# Exploring side-chain replacements in a minibinder against HlyU

The target is the transcriptional activator HlyU from Alphaproteobacteria.

Target sequence: MSLFSKLFGGGGGGKSAAPQPVEYNGFHIIPEPMGADGGFRLAARIEREVNGETRSHHLIRADVIRDKAEAEKAAIEKAKQMIDQQGERIFD

Starting binder sequence: SENEPIGRFRLKGQYYLLTKKGLRPASAAAVKAEPELKFVKDAQFVRILMKMSPKEQVKTFRDFIQ

Backbone model:
């Protein structure tokens, strides 16, 4: 247990698996739906490793969707659009 | 200029203006003086914004209102 906190920090089996980032054009998109009145706010973290350094942008939209899975999907699609439009400028 | 307001906010009865220097508490009069600026009253969003650096606040706010 001592040195394996990372391995066991994943919460054991089943549905507790750590979220998998969605990879898109060398970026990692981590959906982070936020509980809000009426559902889940669209949010994601967009990351890219540049010269050994992780650059990150926190995408937060005003949109709230009742279904969590739909909110996650919408956040990923919006993140892909931003990556297409801005590339690495997303971190500026 | 860096002091020019770009957005207006309210959280729990307190008003704020956002400039390139970040969120700053503001009077109701100061907020009323900028009637054309977007006025955000979304408490969750304002709390998130408050935890960011000034540069991150500006960028996140612009994404939010698009």
């Amino acid at each position: 247990m001592s040195l394996f906190s990372k391995l066991f920090g994943g919460g054991g089996g089943g549905k507790s698996a750590a979220p998998q980032p969605v990879e898109y054009n060398g970026f990692h998109i981590i959906p982070e739906p936020m509980g809000a009145d009426g559902g889940f706010r669209l949010a994601a973290r967009i990351e890219r490793e540049v010269n050994g350094e992780t650059r990150s942008h926190h995408l937060i939209r005003a949109d709230v969707i009742r279904d969590k899975a739909e909110a996650e999907k919408a956040a990923i699609e919006k993140a892909k659009q931003m990556i297409d439009q801005q590339g690495e400028r997303i971190f500026d | 200029s860096e002091n020019e307001p770009i957005g207006r906010f309210r959280l729990k009865g307190q008003y704020y203006l956002l400039t390139k220097k970040g969120l700053r508490p503001a009077s109701a009069a100061a907020v009323k003086a900028e009637p054309e600026l977007k006025f955000v009253k979304d408490a969750q969003f304002v709390r998130i914004l408050m935890k960011m650096s000034p540069k991150e606040q500006v960028k996140t706010f612009r994404d939010f209102i698009q």

All structures here are computed, so every effect on binding is a prediction rather than a measurement.

## Step 1: P5V+D63T+F64Y

What happens when the binder takes D63T in helix 2, along with P5V and F64Y in loops?

Prediction: P5V+D63T+F64Y is predicted to boost binding. Binder D63 hydrogen-bonds to target H57, whereas T63 rests against target M82, a plausible partner for its methyl group. Y64 lies against target R61 and A62 as F64 does, and binder T60 gains contact with target I60. Position 5 has no lasting target contact in either form. No single replacement can take the credit, and all three are carried forward as the parent sequence.

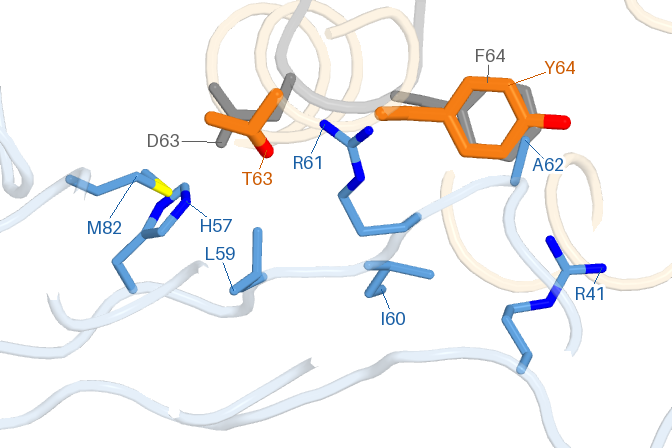
D63T+F64Y near target H57, R61, A62 and M82, with old side chains in gray, new ones in orange and target residues in blue. Each close-up shows one of several predicted models, with close polar atoms joined by dashes; some don't hold up in repeat predictions, and the text doesn't count them.

## Step 2: K59R

Does it matter whether lysine or arginine supplies the positive charge at binder position 59, in helix 2?

Prediction: With K59R, predicted affinity is higher. The lysine only grazes target H57, F91 and D92, while the arginine settles against H57 and F91 and hydrogen-bonds to the F91 backbone. Its flat guanidinium group probably suits these rings better. Binder T63 also gains contact with target H57, and the binder Y64 backbone bonds to target R61. K59R joins the parent sequence.

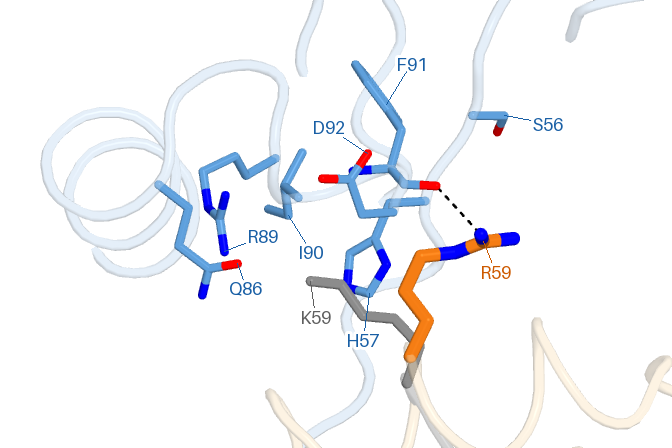
K59R beside target H57, I90, F91 and D92.

## Step 3: Q44S+F45I+K55Y

How does the binder respond to smaller side chains at 44 and 45 in helix 1, plus a tyrosine at 55 in helix 2?

Prediction: Q44S+F45I+K55Y is predicted to be strongly deleterious. In the parent sequence, Q44 hydrogen-bonds to target R41 and the G35 backbone, F45 covers target I60, and K55 has no steady partner. The variant cannot be placed reliably, so its contacts are unknown. Serine may be too short, or isoleucine a poor substitute for the ring. None of the three is kept.

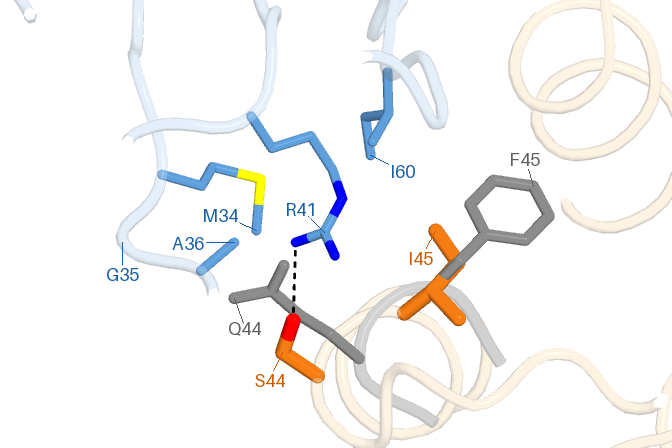
Q44S+F45I near target M34, G35, R41 and I60.

## Step 4: R59H

What does a histidine ring do in place of the binder's R59?

Prediction: The R59H variant is predicted to bind far more weakly. H59 touches target D92 and bonds to its backbone, but gives up arginine's packing against target H57 and F91. The bond from the binder Y64 backbone to target R61 also disappears. Shorter and mostly uncharged, histidine seems unable to span this site, and R59 stays.

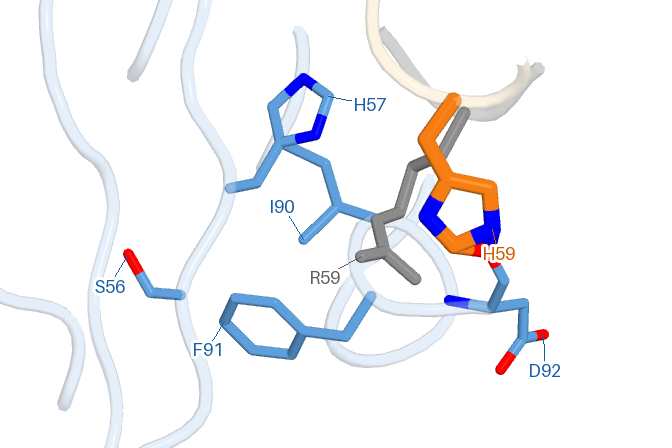
R59H with target H57, F91 and D92.

## Step 5: D42Y

What follows when the acidic binder loop residue D42 becomes aromatic?

Prediction: For D42Y, the predicted effect is strongly negative. D42 forms a salt bridge with target R41, and the variant has no dependable bound arrangement. Tyrosine can hydrogen-bond but lacks the negative charge, which is the likely problem. The parent sequence keeps D42.

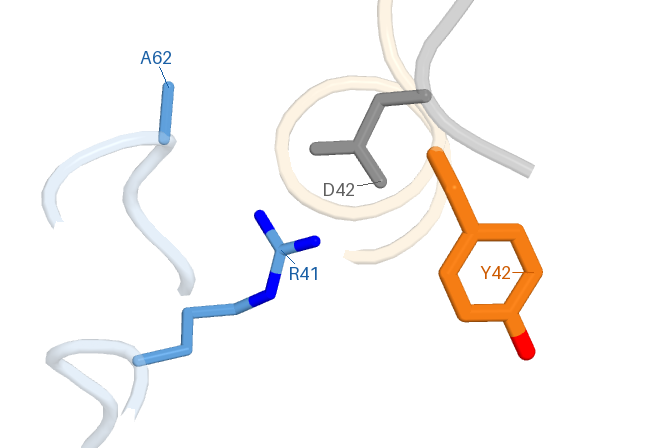
D42Y overlaid on the parent's pose, near target R41 and A62.

## Step 6: D42L+R59Q+Y64K

What if binder positions 42 and 59 become neutral while loop position 64 gains a positive charge?

Prediction: Predicted affinity is much lower with D42L+R59Q+Y64K. The replacements remove the salt-bridge partner of target R41, the arginine against target H57 and F91, and the ring against target R61 and A62. A lysine might also be repelled by R61. With no trustworthy model of the complex and three simultaneous changes, the cause is unresolved, and the set is dropped.

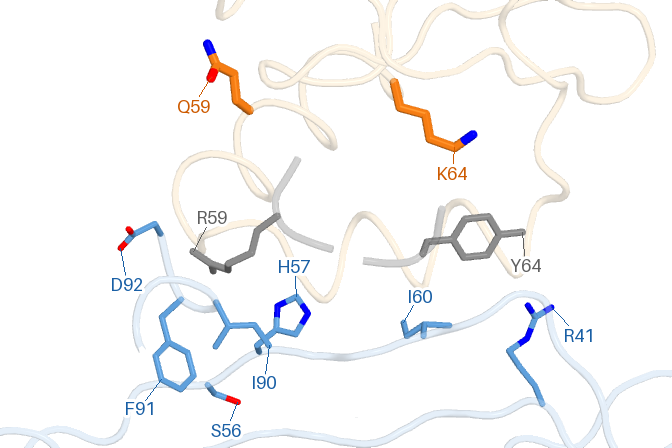
R59Q+Y64K superimposed on the parent's pose, with target R41, H57, I60 and F91.

## Step 7: T60V

What comes of exchanging a hydroxyl for a methyl at position 60 in the binder's helix 2?

Prediction: T60V is predicted to be beneficial. Both side chains lean on target I60, but valine offers a wholly nonpolar surface of similar shape, which probably matches isoleucine better. Nearby, the binder Y64 backbone switches its hydrogen bond from target R61 to the A62 backbone, and the binder I65 backbone takes up R61. Binder T63 stops packing against target H57. V60 enters the parent sequence.

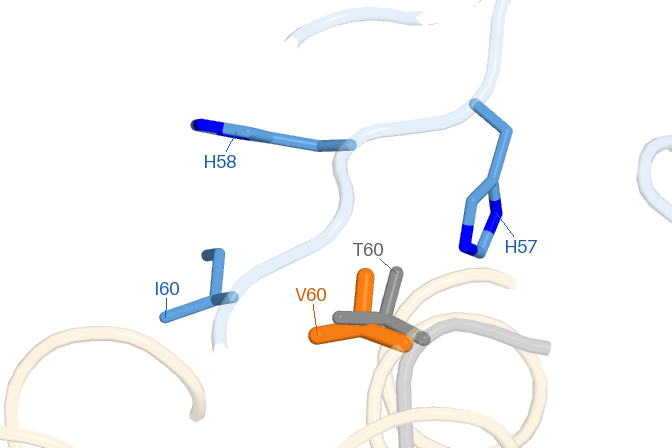
T60V next to target H57, H58 and I60.

## Step 8: Q44E

How does a negative charge fare at binder position 44, close to target R41?

Prediction: Q44E is predicted to diminish binding. E44 forms a salt bridge with target R41 but loses glutamine's hydrogen bond to the target G35 backbone. An amide can donate a hydrogen bond and a carboxylate cannot, which may outweigh the added attraction. Binder R59 also loses contact with target F91, and binder Y64 its backbone bond to target A62. Q44 is retained.

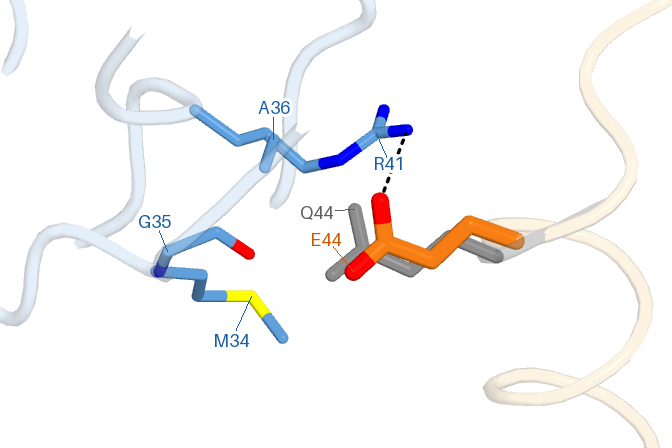
Q44E beside target M34, G35, A36 and R41.

## Step 9: F39L

Does it make a difference if the binder loop residue F39 becomes leucine?

Prediction: F39L is predicted to be roughly neutral. Neither side chain makes persistent contact with the target, which fits the lack of change. The parent sequence continues with F39.

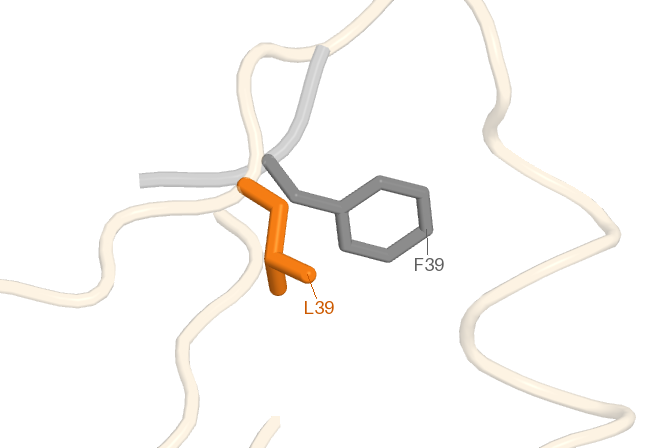
F39L, with no target residue close enough to be drawn.

## Step 10: R59M+Y64N+I65D

What results from a methionine at binder position 59 together with polar residues at loop positions 64 and 65?

Prediction: R59M+Y64N+I65D is predicted to bind much more weakly. In the parent sequence, R59 lies against target H57 and F91 and now bonds to the D92 backbone. Y64 contacts target R61 and A62, and the I65 backbone bonds to R61. The variant's placement is uncertain. Losing the guanidinium or the ring could each matter, as could the new charge, and all three replacements are set aside.

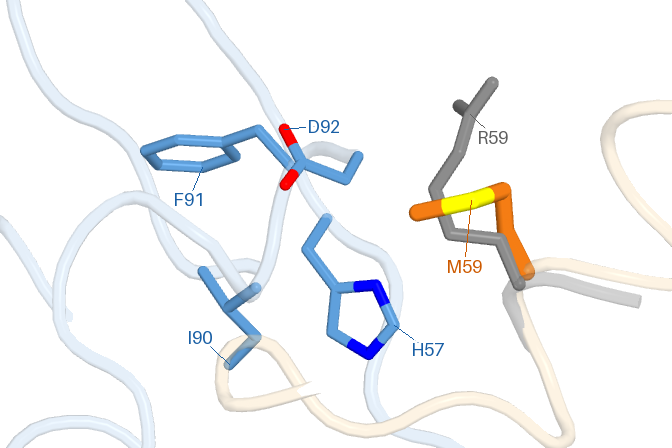
R59M laid onto the parent's pose, near target H57, F91 and D92.

## Step 11: Q44E+R62K+T63D

What happens when Q44E is combined with a lysine at 62 and the original aspartate at 63 in the binder's helix 2?

Prediction: The predicted effect of Q44E+R62K+T63D is strongly negative. E44 again trades its hydrogen bonds for a salt bridge with target R41. Binder R62 bonds to the target D92 backbone, whereas K62 finds no steady partner. D63 keeps threonine's contacts with target H57, R61 and M82 and adds L59. Elsewhere, binder R59 loses target F91, and binder I65 its bond to target R61. The drop exceeds that for Q44E alone, suggesting a further cost at 62, 63 or both. The parent sequence stands.

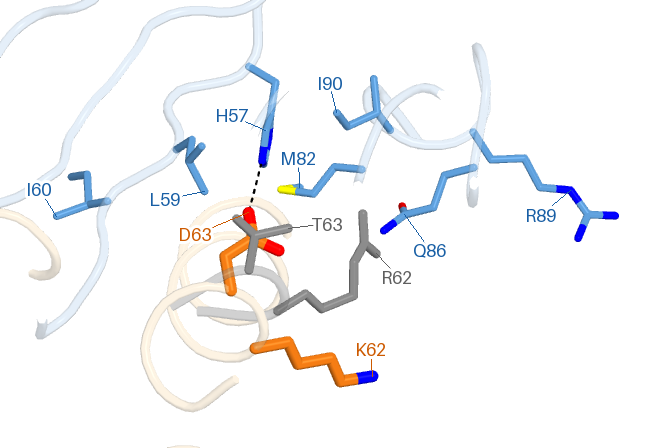
R62K+T63D among target H57, L59, M82 and Q86.

## Step 12: Y64P

What does proline do at position 64, in the loop after the binder's helix 2?

Prediction: Y64P is predicted to diminish binding sharply. Y64 rests on target R61 and A62 and makes a backbone-to-backbone hydrogen bond with A62. No reliable complex emerges for the variant. Proline lacks both the aromatic ring and a backbone NH, and it restricts the loop's shape, any of which could be responsible. Y64 remains.

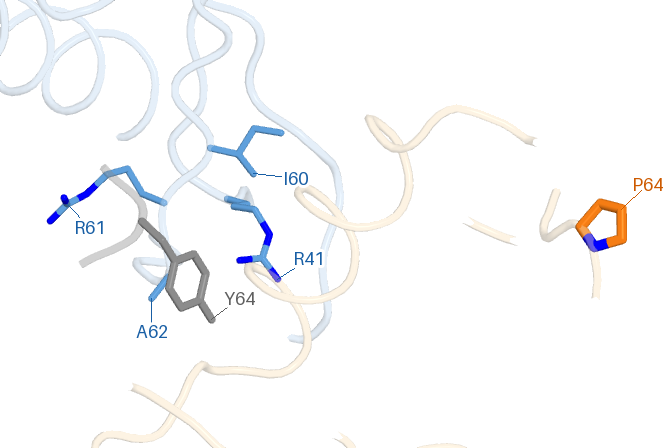
Y64P overlaid on the parent's pose, with target I60, R61 and A62.

## Step 13: D42L

How does leucine at binder position 42 behave on its own?

Prediction: Predicted affinity is far lower for D42L. Leucine cannot form the salt bridge with target R41, and the binder's position becomes uncertain. This replacement alone could account for the result of step 6, although that does not show the other two were harmless. It is not carried forward.

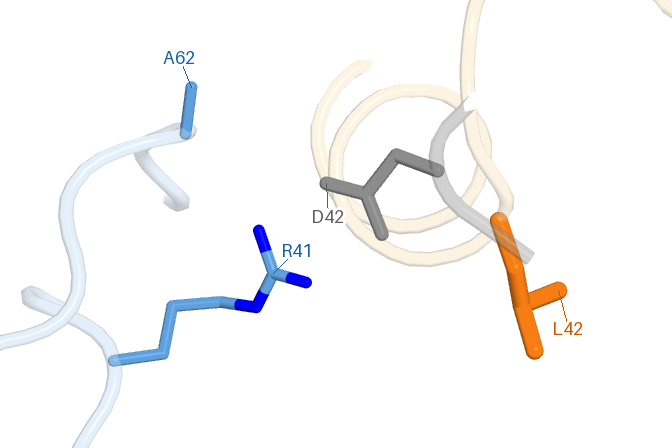
D42L superimposed on the parent's pose, beside target R41 and A62.

## Step 14: T63Q

What is the effect of a longer polar side chain at binder position 63?

Prediction: T63Q is predicted to be highly deleterious. Q63 keeps the packing against target M82 and its backbone bond to target R61, but loses threonine's hydrogen bond to target H57, which binder R59 takes up. Binder R59 and R62 both release the target D92 backbone, and binder Y64 loses its bond to target A62. The extra length may unsettle the surrounding network, and T63 stays.

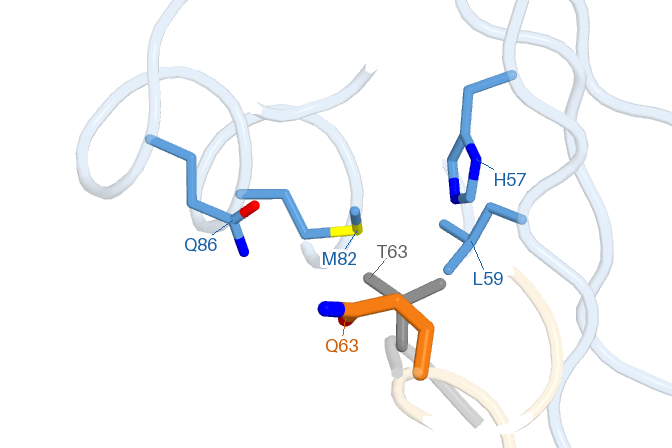
T63Q near target H57, L59, M82 and Q86.

## Step 15: R59L

How does a nonpolar leucine at binder position 59 suit the rings of target H57 and F91?

Prediction: With R59L, the binder is predicted to bind far more weakly. The variant has no well-defined placement, but leucine lacks arginine's reach and charge, and its side chain cannot bond to the target D92 backbone. Together with the lysine and histidine results, this suggests that the site favors length and a flat, hydrogen-bonding tip in combination. R59 is kept.

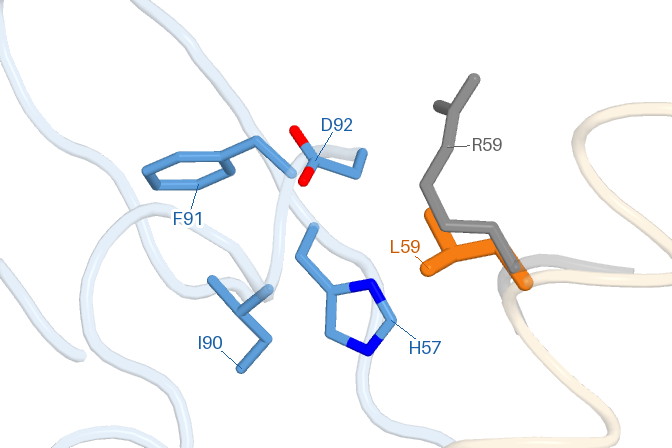
R59L laid onto the parent's pose, with target H57, I90, F91 and D92.

## Step 16: K12D+V60T+Y64F

What if binder positions 60 and 64 return to their starting residues while loop position 12 reverses its charge?

Prediction: K12D+V60T+Y64F has a strongly negative predicted effect. T60 still meets target I60, F64 still meets target R61 and A62, and position 12 has no stable contact either way. However, binder R62 loses its bond to target D92, and binder I65 its bond to target R61. Step 7 suggests that V60T contributes, but the contacts do not clearly explain so large a drop or isolate a role for the tyrosine hydroxyl. The parent sequence is unchanged.

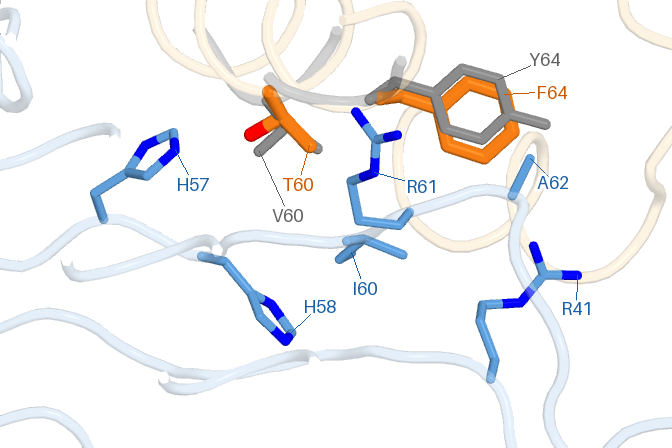
V60T+Y64F near target H57, I60, R61 and A62.

## Step 17: D42S

What does a small, polar serine do at binder position 42?

Prediction: D42S is predicted to diminish binding greatly and is not adopted. Serine cannot supply the salt bridge with target R41, and the complex is not modelled with confidence. Since aromatic, aliphatic and small polar replacements all fare alike, the missing charge is a likelier cause than size.

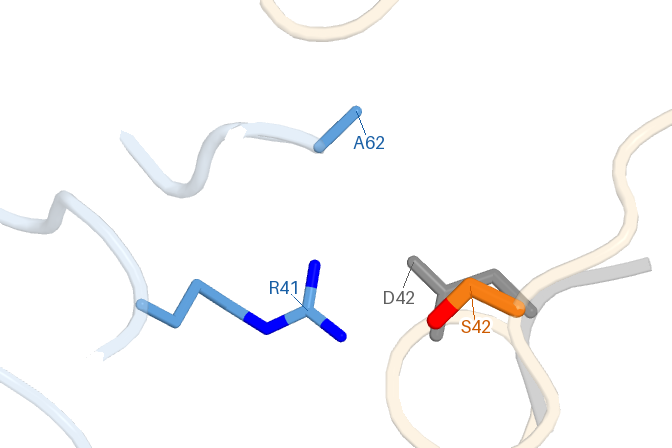
D42S overlaid on the parent's pose, near target R41 and A62.

## What the predictions favor against HlyU

The best design carries P5V+K59R+T60V+D63T+F64Y. Its predicted affinity is far higher than that of the starting binder, and its interface is modelled with confidence.

Final binder sequence: SENEVIGRFRLKGQYYLLTKKGLRPASAAAVKAEPELKFVKDAQFVRILMKMSPKEQVRVFRTYIQ

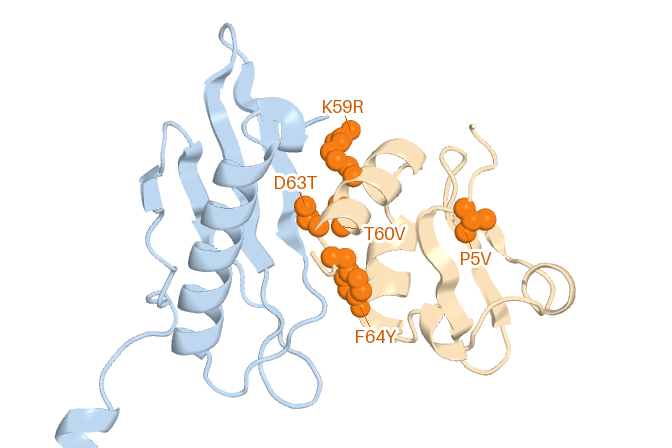
The whole final complex, with the target in pale blue, the binder in pale orange and side chains that differ from the start as orange spheres.

Around target R41, the predictions favor a negatively charged aspartate at binder position 42 and a neutral glutamine at 44, which also reaches the target G35 backbone. The hydrophobic patch at target I60 suits nonpolar partners: binder F45, I48 and V60, with I48 also covering target M34. Of these three, only the valine is tested in isolation.

In helix 2, the models favor arginine at 59 to lie against target H57 and F91 and bond to the D92 backbone, which binder R62 also holds. A compact threonine at 63 bonds to target H57 while touching M82. In the following loop, an aromatic residue at 64 rests on target R61 and A62, while the backbones of binder residues 63 to 65 hydrogen-bond to that same pair.

The predictions argue against removing the charge at binder position 42, adding a negative one at 44, shortening the side chain at 59, or placing glutamine at 63 or proline at 64. They also caution against judging a replacement by the contact it gains, since even a new salt bridge can come with lower predicted affinity when hydrogen bonds to the target's backbone are lost.